User: The target is a GNAT family acetyltransferase from Marinococcus.

Target sequence: MAVTTTFLNKRSDYKKAYKVIQSLRPSLSWEAFNDYLSRHPSYQLLALKEDGAVVSVAGLEILESLAWGRHAWIHELVTAENARSSGHGETLLRAVHQYAEKHGCTEVILSSGLQRTDAHRFYERLDYQASSYVFRYTL

Starting minibinder sequence: SENDRLRDDVIELLDEPGISPHQDEARKLYYQARGALRKFNLLVDDDDDDSAAAQAARAQLQEMLAELQRYRDRLEAAQ

The two are predicted to dock like this:
């Protein structure tokens, strides 16, 4: 089995990534995803492929802010349901760390819903530290 | 393929340290090139797409490649 990590750069691969991300965002349509990619070229898709199939996807962006300096924000980190428990999420996240470091980032940051306790244990095992609440106000 | 080579040439320049760590001009050029690359990638997989939209996106990405190359050349000349 050949396992690789690579940035996705073709519409056909974007469609494969969409199917993986849809498990995290079940109401996301392909049209909405395609539109988002068109309007947000700084949003990059790093994928783990196993035997040519996209099995894990990270949607990320290199940002700068006063609070965190130059950092990589992970918007999505998703492994296909049939490929879980094989360490793919960790492998992909380490590739994100390497990419962020090469681009001068000092942190990799994400938010995770309060209910996602399995995800919280995953990140903590990889030495992430919970640091803030996200407060939302509906307009 | 020719489209893949164009993609790779642009990406190689976008990953060069001189583009990323420089002034506001380098940052503006970087995001413009990322935009052209994304548009091309959303429209075109293979070399055989001859639509007017695909041709325009390819030409725009080729122009961005030339601009990135000129900017790199300016950086090297300033060293």
């Amino acid at each position: 089995m050949a396992v690789t990590t690579t940035f996705l750069n073709k519409r056909s691969d974007y469609k494969k990534a969409y199917k993986v991300i849809q498990s995290l965002r079940p109401s996301l349509s392909w049209e909405a995803f395609n539109d988002y990619l068109s309007r947000h070229p700084s949003y990059q898709l790093l994928a783990l492929k196993e035997d040519g199939a996209v099995v894990s996807v990270a949607g990320l962006e290199i940002l700068e802010s006063l609070a965190w300096g130059r950092h990589a924000w992970i918007h999505e980190l998703v492994t296909a349901e049939n490929a879980r428990s094989s360490g793919h999420g960790e492998t992909l996240l380490r590739a994100v760390h390497q990419y962020a470091e090469k681009h001068g980032c000092t942190e990799v940051i994400l938010s995770s819903g309060l209910q996602r306790t399995d995800a919280h244990r995953f990140y903590e095992r990889l030495d992430y530290q919970a640091s803030s609440y996200v407060f939302r106000y509906t307009l | 393929s020719e489209n893949d080579r164009l993609r790779d040439d642009v990406i190689e320049l976008l990953d060069e340290p001189g583009i990323s760590p420089h002034q506001d001009e380098a940052r503006k050029l970087y995001y413009q090139a990322r935009g052209a690359l994304r548009k091309f990638n959303l429209l075109v997989d293979d070399d055989d797409d001859d639509s007017a939209a695909a041709q325009a996106a390819r030409a725009q990405l080729q122009e961005m490649l030339a601009e990135l190359q000129r900017y790199r050349d300016r950086l090297e000349a300033a060293q």

Advisor: All structures and binding effects here are predictions rather than measurements, and may be mistaken.

User: Would R to Q at position 38, in the binder's second helix, disrupt binding to the target?

Advisor: Yes, binding is predicted to suffer. The parent's R38 packs against target Y14, L37 and P41, and hydrogen-bonds to Y14 and the backbone of L37, H40 and Y43. The mutant has no reliable pose, so I can only infer that the shorter, neutral glutamine cannot sustain this network. The parent stays.

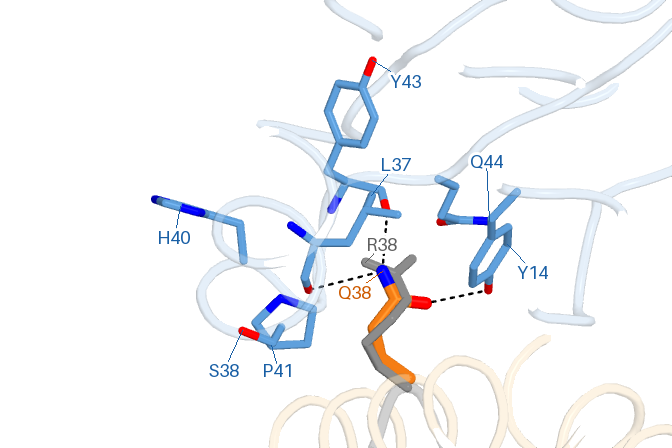
R to Q at position 38 near target Y14, L37 and P41, with the old side chain gray, the new one orange and target residues blue. In every panel, a dashed line is a polar contact in that particular model; a bond that most other predictions lack is treated as absent in the text.

User: Would you expect R to K at position 7, in the first helix, to loosen the binder's hold?

Advisor: No, the modelled hold is about the same. Lysine keeps the hydrogen bond to the target's N9 backbone but stops packing on N9 and K10, which also eases a like-charge encounter with K10. Those effects may cancel, and R7 stays.

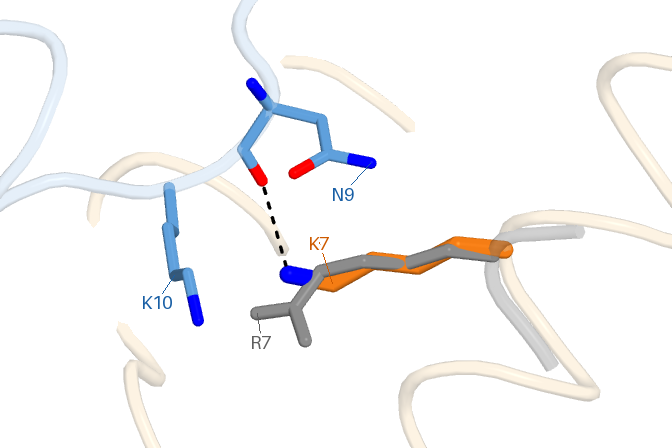
R to K at position 7, beside target N9 and K10.

User: Would D to Q at position 45, in the loop after the second helix, be considered affinity-maturing?

Advisor: No, it erodes predicted affinity. Aspartate hydrogen-bonds to target S12 and the backbone of R11 and S12, whereas glutamine only rests against R11. Losing a negative charge beside the target's positive K10 and R11 probably hurts, so D45 remains.

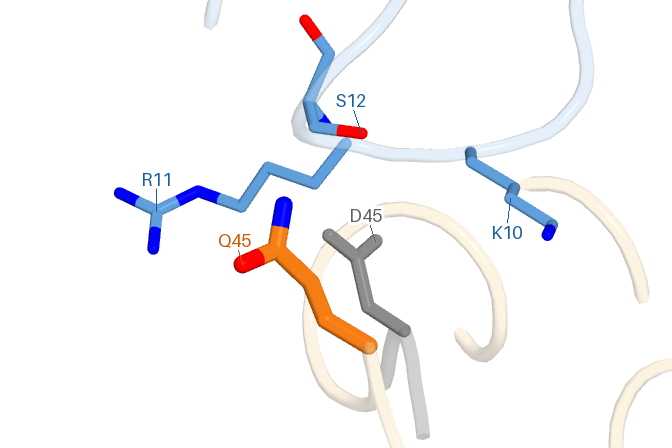
D to Q at position 45, with target K10, R11 and S12.

User: Would I to R at position 19, in the first helix, disrupt binding?

Advisor: No, it enhances predicted binding, and this mutant becomes the parent. Neither residue touches the target consistently. Binder Y31 now packs on target P41, but the contacts do not explain how the mutation helps.

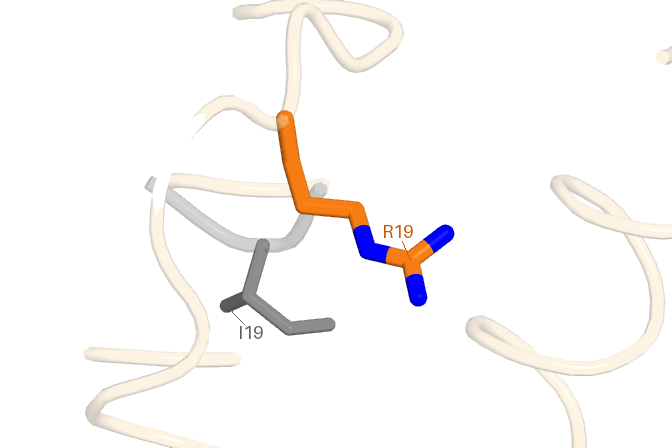
I to R at position 19, with no target residue close enough to draw.

User: Would you expect R to N at position 38 to loosen the hold?

Advisor: Yes, the predicted hold is far looser, and no dependable pose emerges. Asparagine is shorter even than glutamine, and presumably cannot reach the backbone of target L37, H40 and Y43 as arginine does. R38 stays.

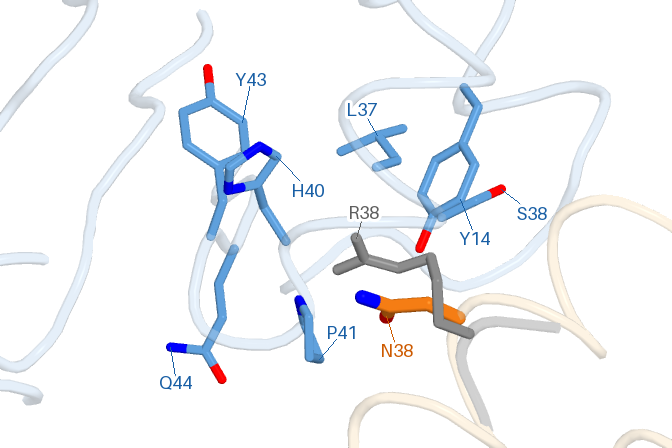
R to N at position 38, among target Y14, L37, H40, P41 and Y43.

User: Would D to E at position 45 count as affinity-maturing?

Advisor: No, computed affinity stays flat, and D45 is retained. Glutamate gives up the hydrogen bonds to target R11 and S12 and only grazes R11, while contacts appear elsewhere, including binder E16 against target H103. Since glutamate is tolerated and glutamine is not, charge may matter more than those particular bonds.

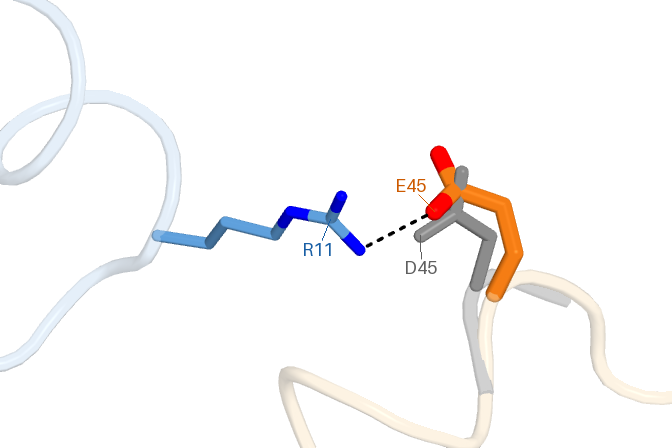
D to E at position 45, near target R11.

User: Would V to T at position 44, in the same loop, disrupt binding?

Advisor: No, predicted binding improves, making this the new parent. Valine only brushes target R11, while threonine forms a backbone-to-backbone hydrogen bond with it. Binder D45 and D49 gain salt bridges to R11, and D46 to target K10, although binder R38 loses its bond to Y14. The similarly sized but polar threonine may settle the acidic loop against this positive patch.

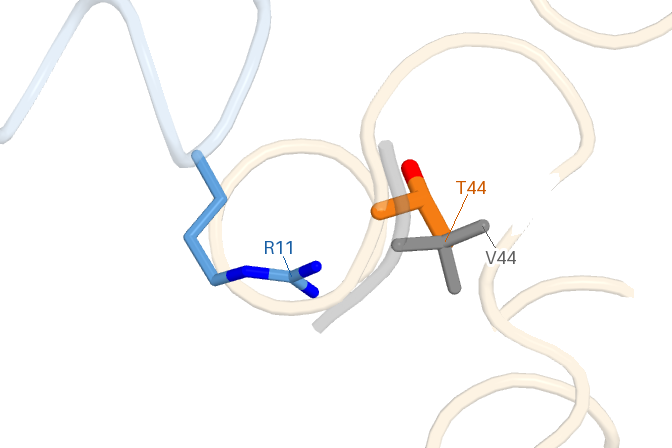
V to T at position 44, beside target R11.

User: Would you expect L to F at position 42, in the second helix, to loosen the hold?

Advisor: Yes, the modelled hold loosens greatly, so L42 stays. Leucine packs on target Y14, L37 and S38, and phenylalanine trades S38 for N34. Binder T44 loses its backbone bond to target R11, and D45 its salt bridge there. The bulkier ring seems to unseat the neighbouring loop.

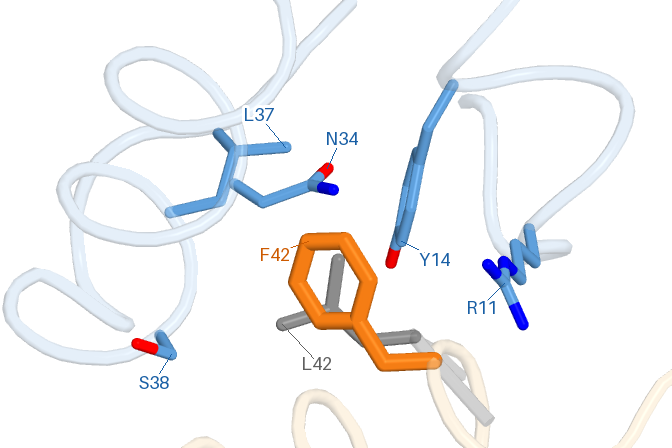
L to F at position 42, with target Y14, N34, L37 and S38.

User: Would S to G at position 51, further along the loop, be considered affinity-maturing?

Advisor: No, predicted affinity hardly moves, and the parent is unchanged. Neither residue has a lasting target contact, which may be why glycine's flexibility is tolerated. Binder R38 stops packing on target Y14 without an evident cost.

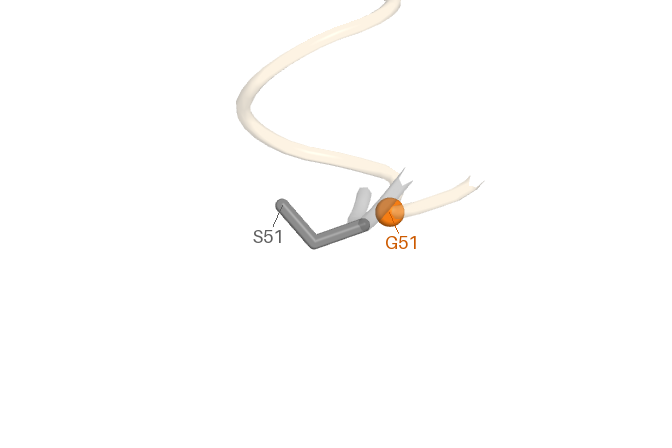
S to G at position 51, with no target residue close enough to draw.

User: Would three second-helix mutations together disrupt binding: R to I at position 34, N to Y at position 41 and L to V at position 42?

Advisor: Yes, predicted binding weakens, and none is kept. Binder I34 packs on target P41, which arginine only skimmed. Binder Y41 stays against target Y14 and adds packing on K10 and R11, but V42 leaves Y14, L37 and S38 for N34. The pose shifts, breaking the salt bridge between binder D4 and target K10. No single mutation can be blamed.

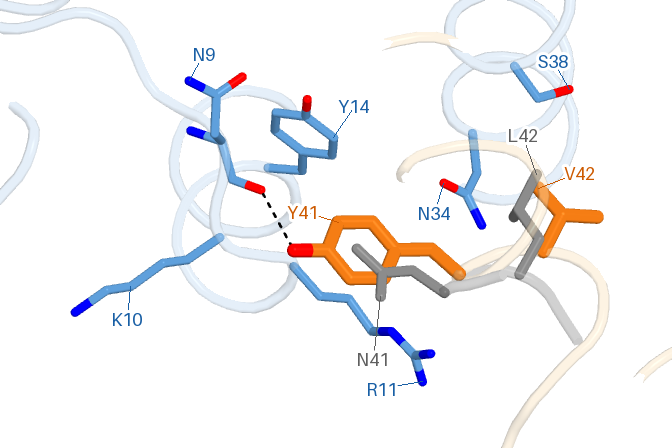
N to Y at position 41 and L to V at position 42, near target N9, R11, Y14 and N34.

User: Would you expect L to H at position 42 to loosen the hold?

Advisor: Yes, it loosens in the prediction, so leucine stays. Histidine lies against target D35 and S38, abandoning Y14 and L37. The binder shifts, its D4 losing target K10 and its R7 losing N9. A polar ring appears a poor substitute for leucine on this hydrophobic patch.

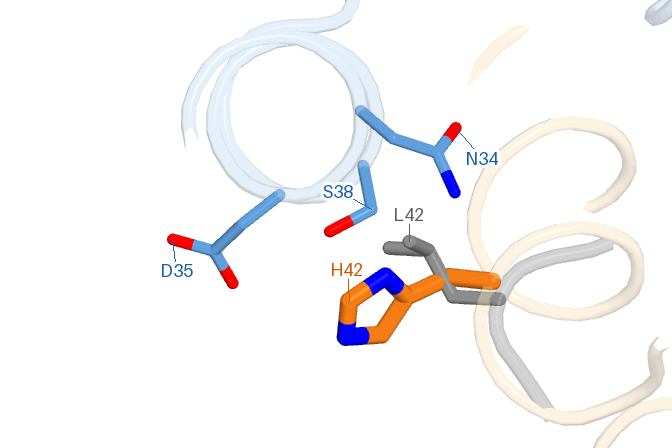
L to H at position 42, with target N34, D35 and S38.

User: Would D to Q at position 4, Y to W at position 31 and R to G at position 38 together mature affinity?

Advisor: No, predicted affinity falls sharply, and the parent stands. In the parent, first-helix D4 pairs with target K10, and second-helix Y31 packs on target P41. The mutant cannot be placed with confidence. Removing the R38 side chain is a likely cause, given the other mutants there, but the other mutations could contribute.

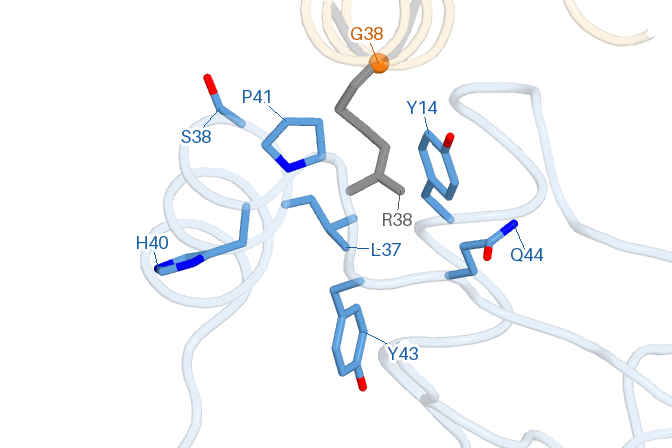
R to G at position 38, near target Y14, L37 and P41, with the mutant laid onto the parent's pose.

User: Would R to T at position 7, G to N at position 35 and R to F at position 38 disrupt binding?

Advisor: Yes, predicted binding is badly disrupted, with no trustworthy pose, and all are dropped. Phenylalanine cannot donate R38's side-chain hydrogen bonds, and threonine may fall short of target N9. Asparagine adds bulk where the second helix's G35 just meets target P41. Their effects cannot be separated.

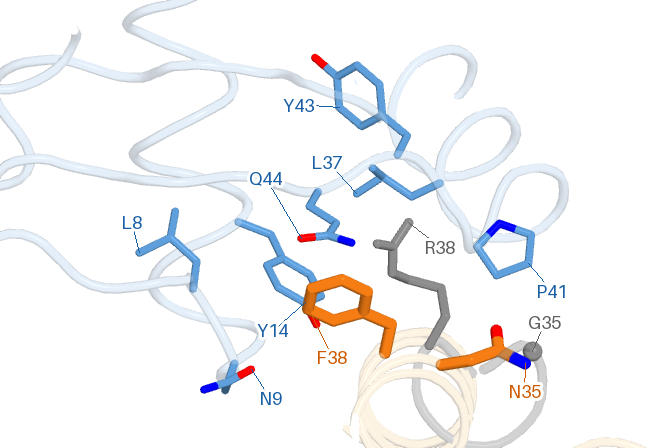
R to F at position 38 and G to N at position 35, near target Y14, L37 and P41.

User: Would you expect R to F at position 7, G to Y at position 35 and T to W at position 44 to loosen the hold?

Advisor: Yes, the computed hold is much weaker and the pose uncertain, so the parent stays. Large aromatics replace residues lying against target N9, P41 and R11, respectively. Crowding or lost hydrogen bonds could be responsible. Keeping binder R38 is evidently not enough.

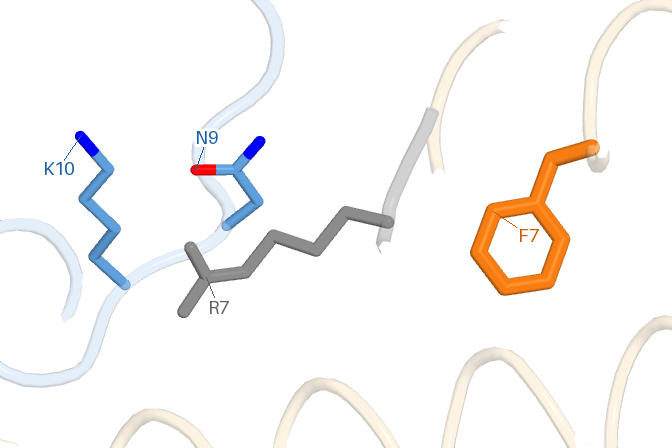
R to F at position 7, beside target N9 and K10, with the mutant laid onto the parent's pose.

User: Would R to A at position 38 be considered affinity-maturing?

Advisor: No, it severely erodes predicted affinity, and R38 stays. Alanine still touches target P41, but loses the packing on Y14 and L37 and the bonds to the backbone of L37, H40 and Y43. Binder T44 also lets go of target R11, suggesting that arginine steadies the wider interface.

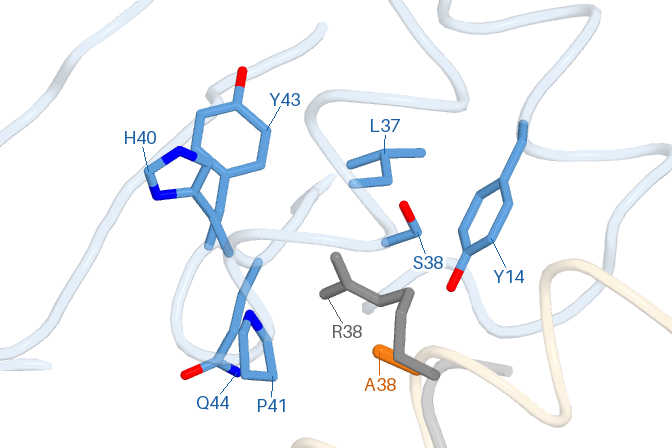
R to A at position 38, among target Y14, L37, H40, P41 and Y43.

User: Would P to L at position 17, N to S at position 41 and A to P at position 52 disrupt binding?

Advisor: No, predicted binding strengthens, and all three enter the parent. Serine keeps asparagine's contacts with target N9, R11 and Y14, and adds a hydrogen bond to the N9 backbone that the parent lacks. Positions 17 and 52, in the first and third helices, have no steady target contact, though binder G18 now hydrogen-bonds to target R70. The credit belongs to the set.

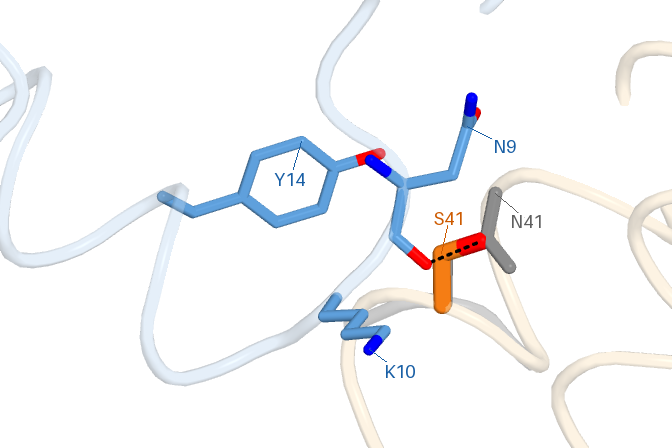
N to S at position 41, with target N9, K10 and Y14.

User: Would you expect L to A at position 17, S to N at position 41 and E to R at position 76 to loosen the hold?

Advisor: Yes, the modelled hold loosens, and the parent is kept. Asparagine hydrogen-bonds to target Y14 instead of the N9 backbone, and binder I11 stops packing on N9. Position 17 and third-helix position 76 remain without stable target contacts. This fits a preference for serine at 41, but does not isolate it.

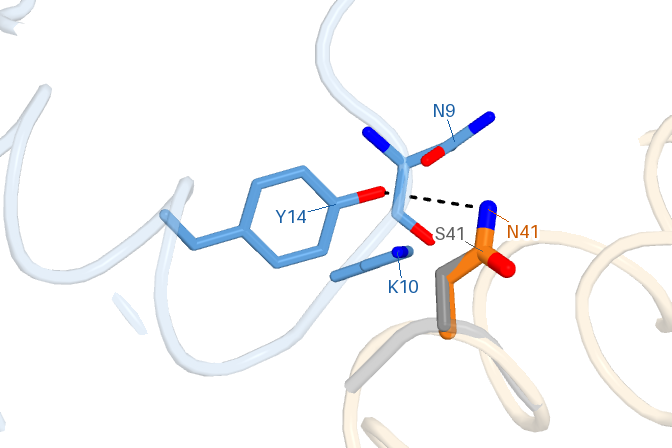
S to N at position 41, with target N9, K10 and Y14.

User: Would R to K at position 7 mature affinity in this parent?

Advisor: No, predicted affinity stays level, and R7 remains. Lysine preserves the hydrogen bond and packing at target N9 while drawing away from the like-charged K10. Either long, basic side chain seems adequate.

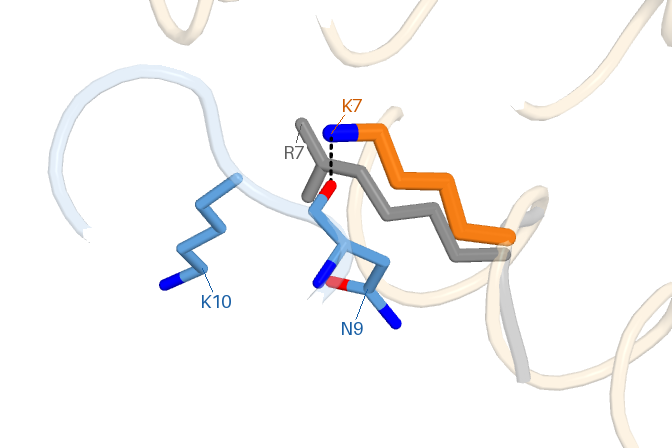
R to K at position 7, beside target N9 and K10.

User: Which design comes out best, and what does this target want from a binder?

Advisor: The best carries P to L at position 17, I to R at position 19, N to S at position 41, V to T at position 44 and A to P at position 52. It is predicted to bind far better than the start, with a confidently modelled interface.

Its sequence is: SENDRLRDDVIELLDELGRSPHQDEARKLYYQARGALRKFSLLTDDDDDDSPAAQAARAQLQEMLAELQRYRDRLEAAQ

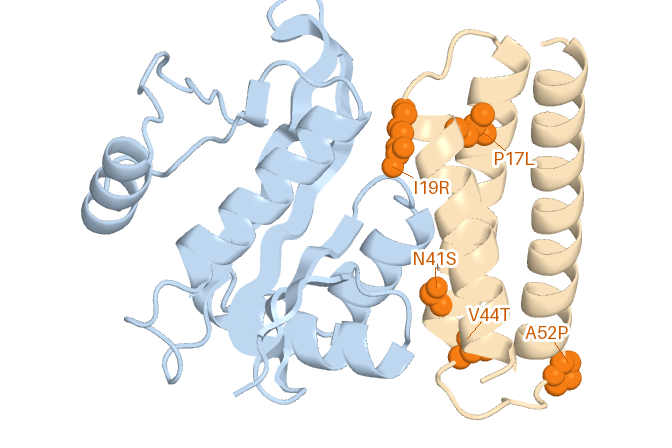
The final complex, with the target pale blue, the binder pale orange and side chains that differ from the start as orange spheres.

The predictions favor arginine at binder position 38, reaching the backbone of target L37, H40 and Y43, and leucine at 42, against target Y14, L37 and S38. They favor threonine at 44 and an acidic residue at 45, in a negative loop facing target K10, R11 and S12. Binder D4 also pairs with K10, while arginine or lysine at 7 and, less certainly, serine at 41 engage the target's N9 backbone. Arginine at 19 is favored for unclear reasons.

They argue against replacing R38, putting a ring at 42, neutralizing position 45, or adding large aromatics at 7, 35 and 44 together.